Interface mutations in a nanobody designed against a bacterial glutaredoxin

A binder for this site on glutaredoxin, a small thiol-disulfide redox protein, from a Eubacteriaceae bacterium faces a mixed chemical problem. It must cover exposed aromatic and aliphatic groups, give hydrogen-bond partners to the loop backbone it buries, and accommodate arginines in one area and aspartates in another. Every structure and outcome described here is a computational prediction of the interface, and none is a laboratory measurement.

Target sequence: MKKVTIYSADACPWCVRAKRLMDANDIKYDEIKLEFDSKEFDELVERTKMQTVPQIFFGDELIGGFPELQAIVDQGKFEEMIK

Starting nanobody (VHH) sequence: DVQLVESGGGLVQAGGSLRLSCAASGFTFSDYDMYWGRQAPGKGREWVSGINRSDSETAYASSVKGRFTISRDNAKNTLYLQMNNLKPEDTALYYCVKGKRIVAGEMFLSSKGYYWGQGTQVTVSS

Computed backbone of the complex, before any changes:
Amino acid sequence: MKKVTIYSADACPWCVRAKRLMDANDIKYDEIKLEFDSKEFDELVERTKMQTVPQIFFGDELIGGFPELQAIVDQGKFEEMIK
Amino acid sequence: DVQLVESGGGLVQAGGSLRLSCAASGFTFSDYDMYWGRQAPGKGREWVSGINRSDSETAYASSVKGRFTISRDNAKNTLYLQMNNLKPEDTALYYCVKGKRIVAGEMFLSSKGYYWGQGTQVTVSS
């Protein structure tokens, strides 16, 4: 079973929405909060080429942000993808 | 020209309340997610709260969650921050912040490209 990780930030409405979507679907996740302009965020951007939060991973695989998470949940594909 | 004019700051005793307002002009307010930021004496800027353009989702820094409420009135081009149970550590210059044009579902985590107003001072005495 792959771990779900969300990279997020304080004051991020879309991060709150992603976490609420996961909670409503009984999806467990680890949260890593990032600071604006941080070295940690720069390193994440280098890895993913995304300059935004949230960034959501199933194991080591980036699935994207909130729209991509919503699509996976709507399609009923979460359990298949976490295996 | 983009203008963000904050008001409502002042001196208040700990435990008190203030309501900040931000009058926005020079852009289509209802197209943008909006934020409050602050800068305490001797510290860097920090993000306090955010609200999406449709007023359907809000977020807060952990230090203010449960005490502050962000809201917006898109008909009046105005952003608000209701601050309750104020603490001395809330003392700061508070800024209204306009983000980049938004693709739905995301927030840029680079401070470049955000427009910050001039700020309104909040001072909380013990």

Residues are numbered sequentially along each chain, without an antibody numbering scheme. In the starting model, the binder's CDR2 loop lies against the target helix bearing P13, W14 and R17, while CDR3 covers the target loops around F36 and V53. All mutations are in the binder. Each round is compared with the parent sequence, the best design up to that point, and only improvements are carried forward.

Round 1. G50M and M107N are made together. G50, in CDR2, grazes target A11 and P13, while M107, in CDR3, rests against target C12 and F36 and forms a backbone-to-backbone hydrogen bond with target V53. The double mutant is predicted to be a far weaker hit than the parent sequence. No reliable bound arrangement emerges. Crowding at position 50 or lost nonpolar contact at 107 could be responsible.

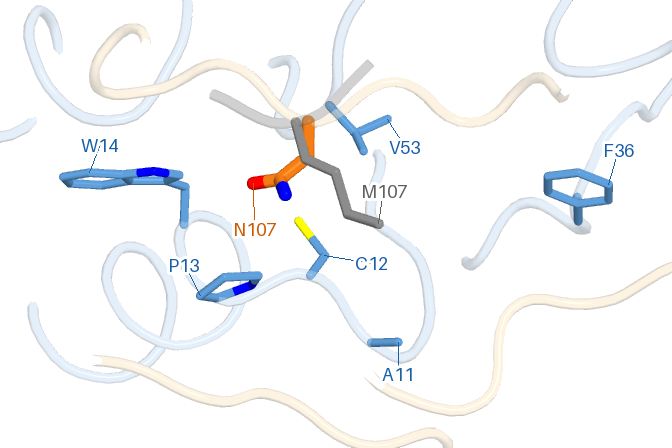
Close-up of M107N near target C12, F36 and V53, with the old side chain gray, the new one orange and target residues blue. Here and below, any dashes link polar atoms that lie close in one sampled model; the description keeps to bonds found in a majority of the models.

Round 2. N52F replaces a CDR2 asparagine that lies against target W14. The binder bearing it is predicted to stick about as well as the parent sequence. The phenyl ring reaches target P13, W14 and R17, and binder S56 and E57 form a hydrogen bond and a salt bridge, respectively, with that arginine. The added contacts bring no clear gain, perhaps because E57 also stops lying along the arginine.

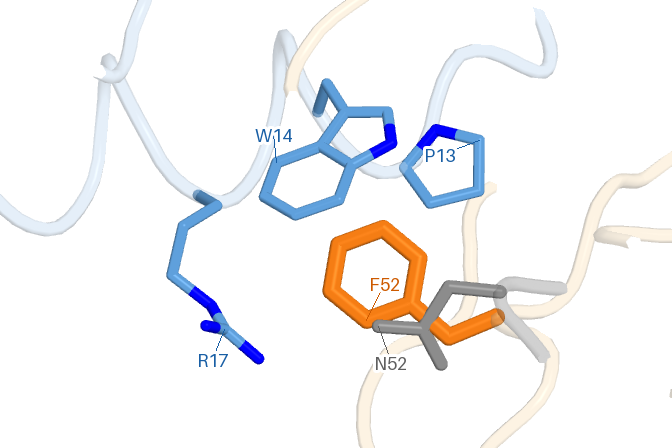
Close-up of N52F with target P13, W14 and R17.

Round 3. E106G removes a CDR3 glutamate that leans on target T52 and hydrogen-bonds to it. The substitution enhances predicted affinity and enters the parent sequence. G106 only brushes target W14, T52 and V53, and binder L109 loses contact with target E35, so the contacts do not explain the gain. Glycine may permit a better loop conformation, or spare the cost of stripping water from a carboxylate.

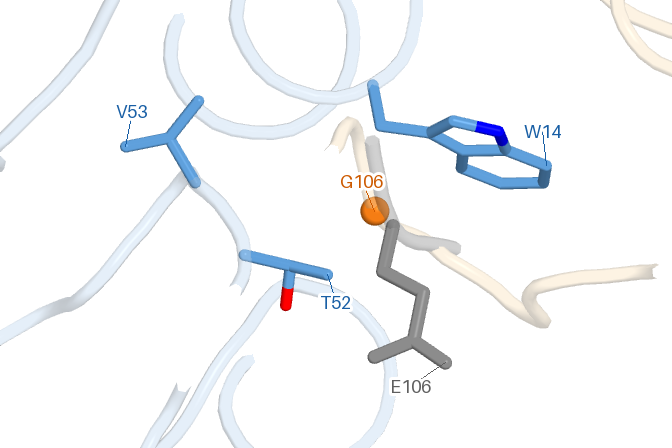
Close-up of E106G with target W14, T52 and V53.

Round 4. G105I puts a branched side chain on the neighbouring glycine, which has glancing contact with target W14, V53, P54, F66 and P67. The model rates this a downgrade to binding. I105 settles against target W14 and P67, while binder E57 loses touch with target V16. The extra bulk may shift the binder or restrict a turn that suits glycine.

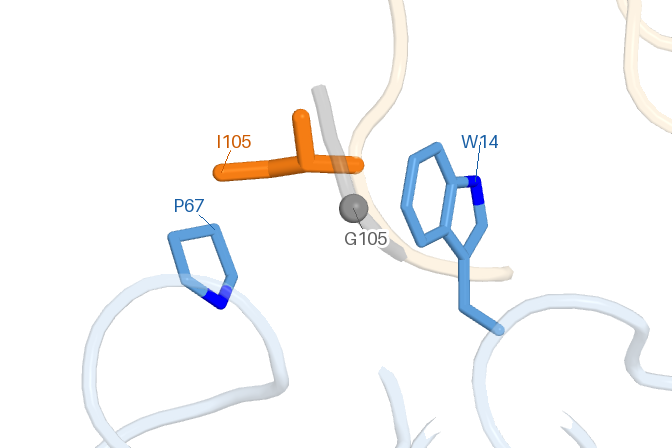
Close-up of G105I with target W14 and P67.

Round 5. D55G changes a CDR2 residue with no persistent target contact, and G106E restores glutamate where glycine skims target W14, T52 and V53. This binder is a weaker predicted hit than the parent sequence. G55 makes no lasting contact, and E106 again meets target T52. Binder E57 gains a salt bridge to target R17 but leaves target P13 and V16. Undoing round 3 is probably enough to explain the decline.

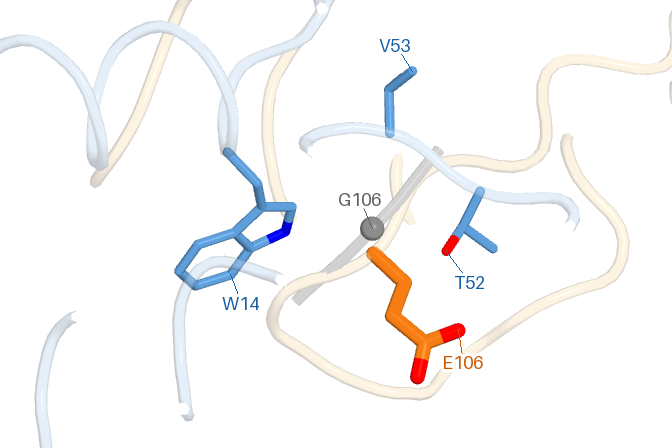
Close-up of G106E with target W14, T52 and V53.

Round 6. M107N is now made alone, at a methionine that contacts target C12 and pairs with the backbone of target V53. The resulting binder is expected to stick far worse than the parent sequence. N107 keeps both interactions, so the contact pattern gives no explanation. A short polar amide plausibly fills this largely nonpolar spot less well than a flexible thioether.

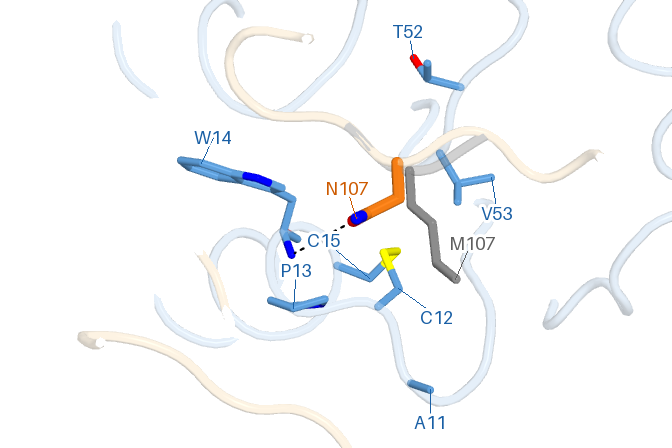
Close-up of M107N with target residues including C12, W14 and V53.

Round 7. D33W replaces the CDR1 aspartate that hydrogen-bonds to target W14, and M107T replaces the methionine beside target C12 and V53. The pair sharply reduces predicted affinity. The model cannot place the binder with confidence. Tryptophan cannot accept a hydrogen bond as aspartate does, and threonine lacks methionine's reach, so either could contribute.

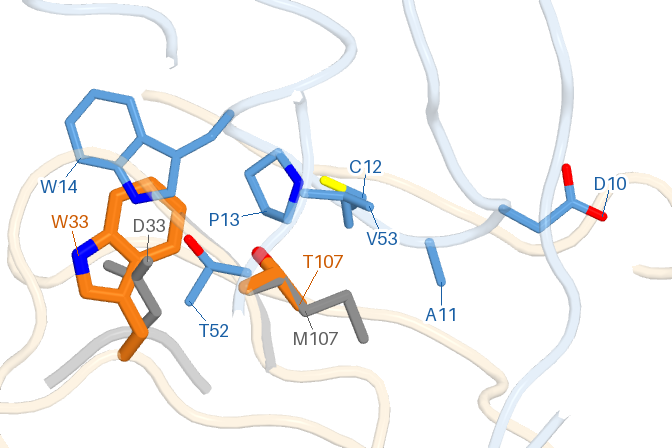
Close-up of M107T and D33W with target residues including C12, W14 and V53.

Round 8. A59P alters a CDR2 alanine nestled against target A11, C12 and P13, while G106I fills the position that lightly meets target W14, T52 and V53. Together they amount to a large predicted downgrade to binding. No dependable complex is obtained. Proline may distort the CDR2 backbone and isoleucine may crowd CDR3, but their effects are not separated.

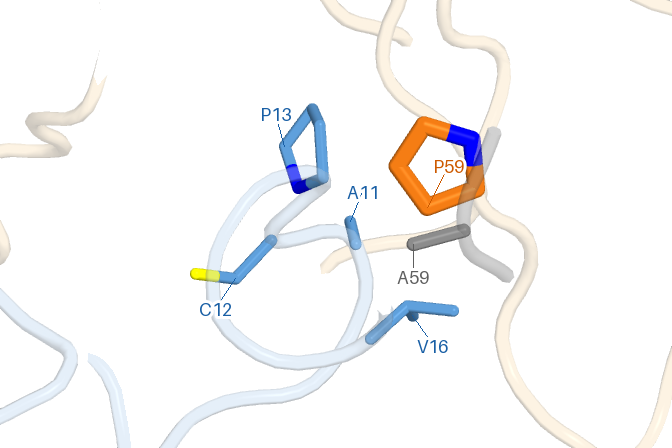
Close-up of A59P with target A11, C12, P13 and V16.

Round 9. I51M changes a CDR2 residue that scarcely reaches target P13, and S111F changes a CDR3 serine that hydrogen-bonds to target D37 through both side chain and backbone. The binder is predicted to be a hit comparable to the parent sequence. M51 stays marginal. F111 keeps the backbone bond and rests on target F36, while binder S110 picks up a hydrogen bond to target D37. These gains may offset the lost hydroxyl.

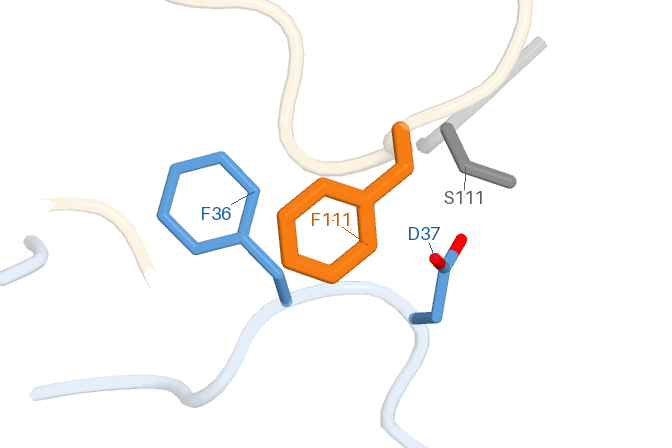
Close-up of S111F with target F36 and D37.

Round 10. L109R replaces a CDR3 leucine that sits among target A9, L34, F41 and V53 and bonds to the backbone of target D37. The binder bearing it sticks worse than the parent sequence in the prediction. R109 retains only the contact with target F41, and the backbone bond disappears. A charged guanidinium group is probably ill suited to this hydrophobic pocket.

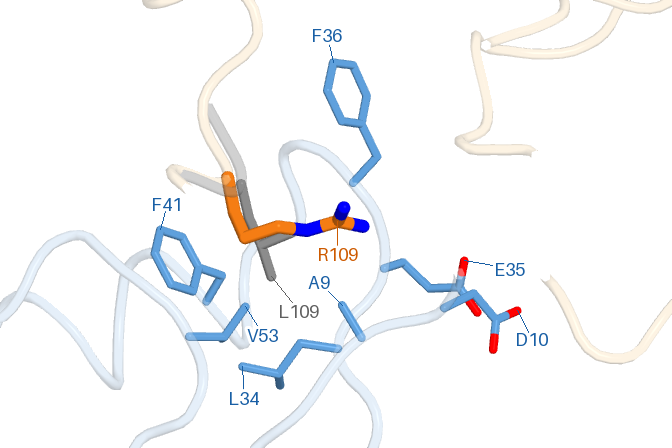
Close-up of L109R with target residues including A9, L34, F41 and V53.

Round 11. I51L varies the residue at the fringe of target P13, and E57D shortens a CDR2 glutamate that lies along target P13, V16 and R17 and forms a salt bridge with target R20. The substitutions are roughly neutral for predicted affinity. L51 remains peripheral, while D57 gives up the other partners and pairs with target R17. Either arginine can apparently serve an acid at this position.

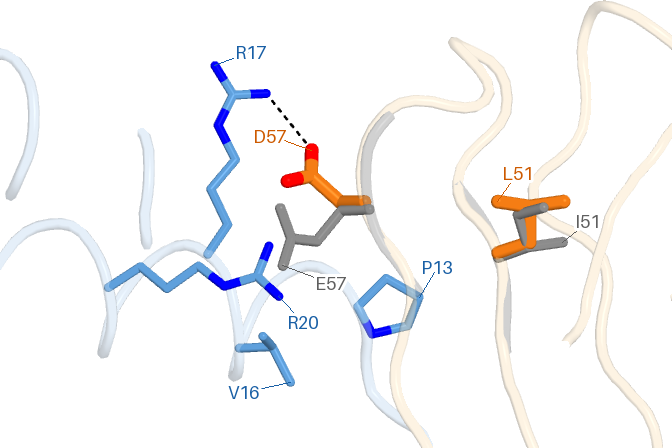
Close-up of E57D and I51L with target P13, V16, R17 and R20.

Round 12. G50R and V103T change two residues with only faint contacts, the CDR2 glycine to target A11 and P13 and the CDR3 valine to target T52. The computed result is a severe downgrade to binding. The binder has no well-defined placement. Both large replacements of G50 have now coincided with this result, suggesting limited room, although neither is tested alone.

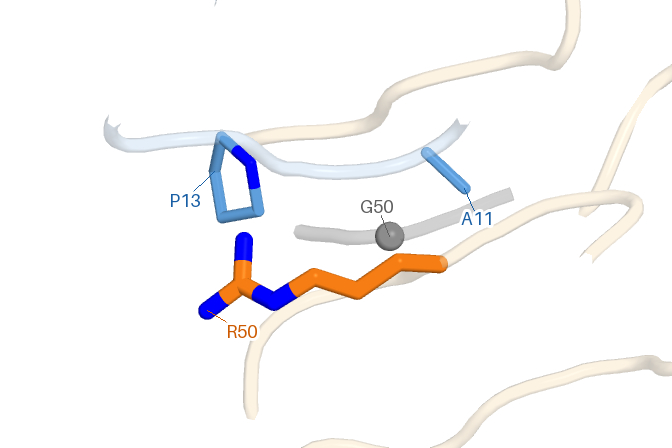
Close-up of G50R with target A11 and P13.

Round 13. I51R introduces a charge at the isoleucine that just reaches target P13. This binder is predicted to be a much weaker hit than the parent sequence. R51 has the same slight contact, so the interface does not account for the loss. Because methionine and leucine appear tolerated, this side chain may face inward and support CDR2, a role that favors a nonpolar group.

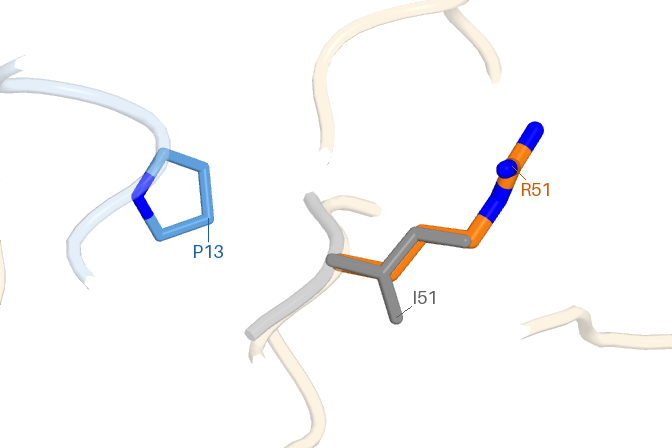
Close-up of I51R with target P13.

Round 14. L109Y enlarges the leucine in the pocket of target A9, L34, F41 and V53, and Y114W enlarges a CDR3 tyrosine lying on target F36. The binder bearing both is modelled to stick worse than the parent sequence. Y109 hydrogen-bonds to the target backbone at L34, E35 and F36, and its own backbone pairs with target Q51 instead of D37. W114 hardly meets target F36, which binder R45 and W116 now contact. The larger rings may force a less favorable fit despite the new bonds.

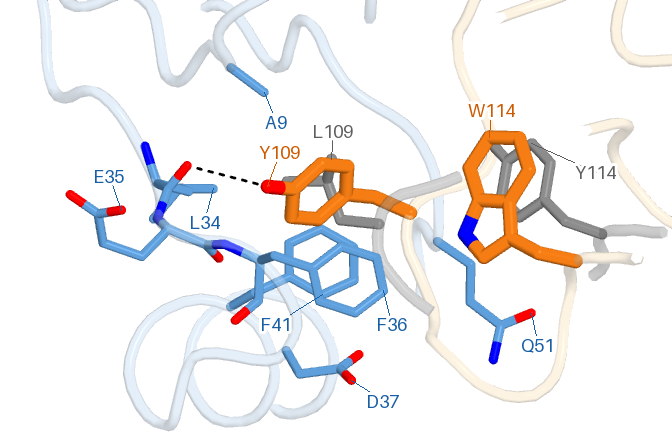
Close-up of L109Y and Y114W with target residues including L34, F36, D37 and F41.

Round 15. N52D places an acid at the asparagine beside target W14, and K112D reverses the charge of a CDR3 residue with no stable target contact. The pair enhances predicted affinity, and both mutations join the parent sequence. D52 forms a salt bridge with target R17, while D112 stays clear of the target. The new ion pair is a plausible cause, but an indirect effect of K112D cannot be excluded.

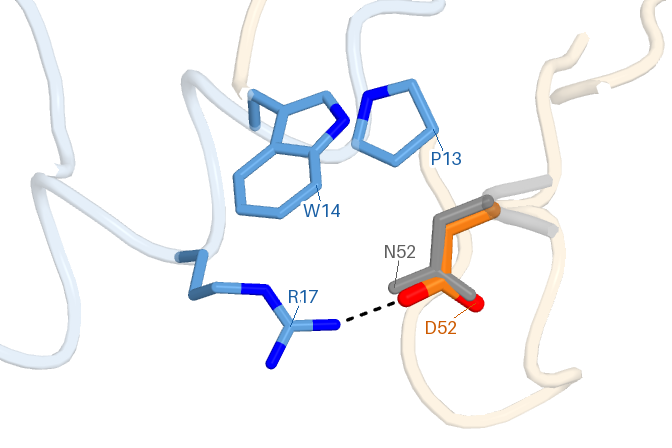
Close-up of N52D with target P13, W14 and R17.

Round 16. M107G deletes the side chain that now touches target A11, C12 and F36, and Y114Q replaces a tyrosine now only grazing target F36. The prediction marks this as a large downgrade to binding. G107 merely skims the surface and loses the backbone bond to target V53, and Q114 has no lasting contact. Binder F108 and L109 also lose contacts, though R45 and W116 gain some. Loss of the methionine as an anchor is the likelier cause, given round 6.

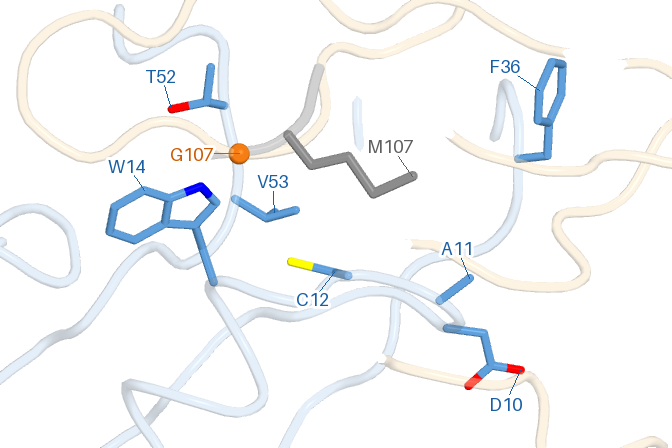
Close-up of M107G with target residues including A11, C12, F36 and V53.

Round 17. G106S adds a small polar side chain where glycine lightly touches target W14, T52 and V53. The binder is a weaker predicted hit than the parent sequence. S106 lies against target T52, as glutamate does. Since even serine is disfavored, glycine's advantage more likely reflects backbone freedom or close approach than removal of charge alone.

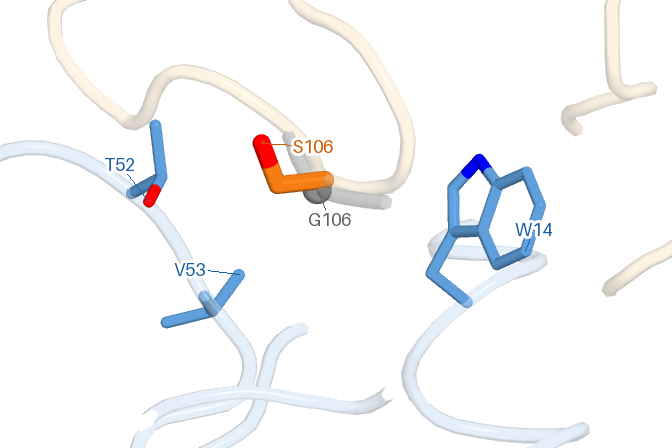
Close-up of G106S with target W14, T52 and V53.

Round 18. M107D puts an acid in place of the methionine on target A11, C12 and F36, and S110Y enlarges a CDR3 serine at the edge of target F36, D37 and F41. This binder is expected to stick worse than the parent sequence. D107 keeps the target C12 contact and V53 backbone bond, and adds a hydrogen bond to the backbone of target W14. Y110 spreads over target D37, F41, V45 and Q51 and hydrogen-bonds to target D42. These additions may partly offset losing methionine, as the decline is milder than in other rounds that replace it.

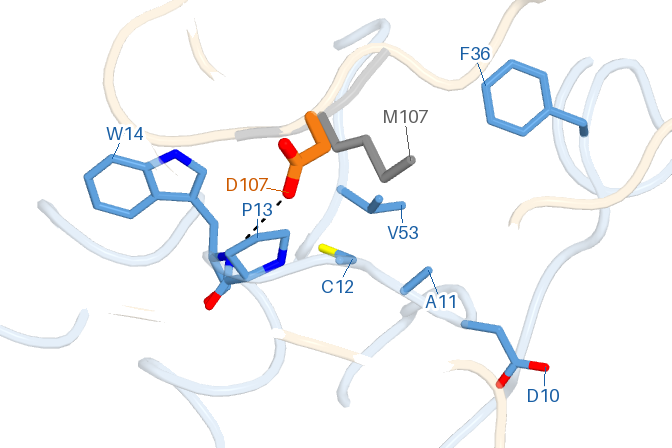
Close-up of M107D with target residues including C12, W14, F36 and V53.

Round 19. D55G again removes the CDR2 aspartate that has no regular target partner, and S110K lengthens the serine bordering target F36, D37 and F41. The substitutions enhance predicted affinity and are both kept. G55 stays off the target, while K110 lies along target D37 and F41 and forms a salt bridge with target D42. Binder D52 and S56 lose their bonds to target R17, and E57 leaves target V16. Lysine's nonpolar stem and positive tip suit this acid-flanked aromatic patch, although its contribution is not isolated.

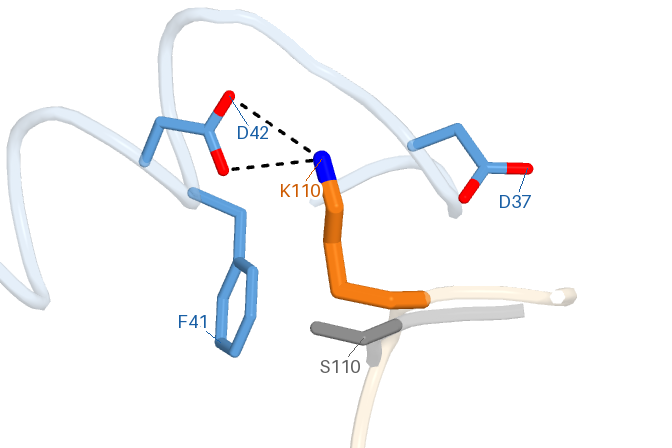
Close-up of S110K with target D37, F41 and D42.

The best design overall comes from round 19 and carries N52D, D55G, E106G, S110K and K112D. It is predicted to bind far better than the starting nanobody, with a confidently modelled interface.

Final sequence: DVQLVESGGGLVQAGGSLRLSCAASGFTFSDYDMYWGRQAPGKGREWVSGIDRSGSETAYASSVKGRFTISRDNAKNTLYLQMNNLKPEDTALYYCVKGKRIVAGGMFLKSDGYYWGQGTQVTVSS

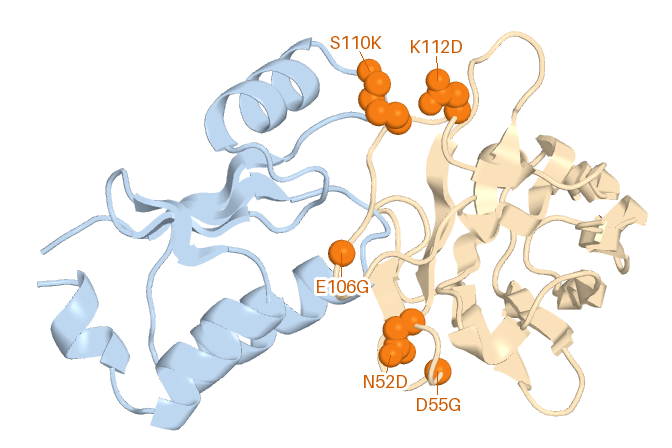
The whole final complex, with the target pale blue, the binder pale orange and side chains that differ from the start as orange spheres.

For this target, the predictions favor a CDR3 with two nonpolar anchors. Binder M107 covers target C12 and F36, and L109 fills the pocket of target A9, L34, F36, F41 and V53, with backbone hydrogen bonds to target V53 and D37, respectively. Glycine is preferred just before them, at 105 and 106. Binder W47 on target F36 and F108 on target Q51 add aromatic contact, but are never varied.

Around this center, the favored design matches charge, with binder K110 near target D42 and an acid at 57 near target R17 or R20. Aspartate at 52 is carried along, although its salt bridge does not persist. Binder D33 and S111 hydrogen-bond to target W14 and D37, respectively, with the serine apparently replaceable.

The predictions argue against short or polar residues at binder position 107, arginine at 51 or 109, and added side chains at 105 or 106. Bulk at 33, 50 or 109 and proline at 59 are also suspect, on the weaker evidence of paired mutations. Additional contacts alone are a poor guide to predicted affinity at this site.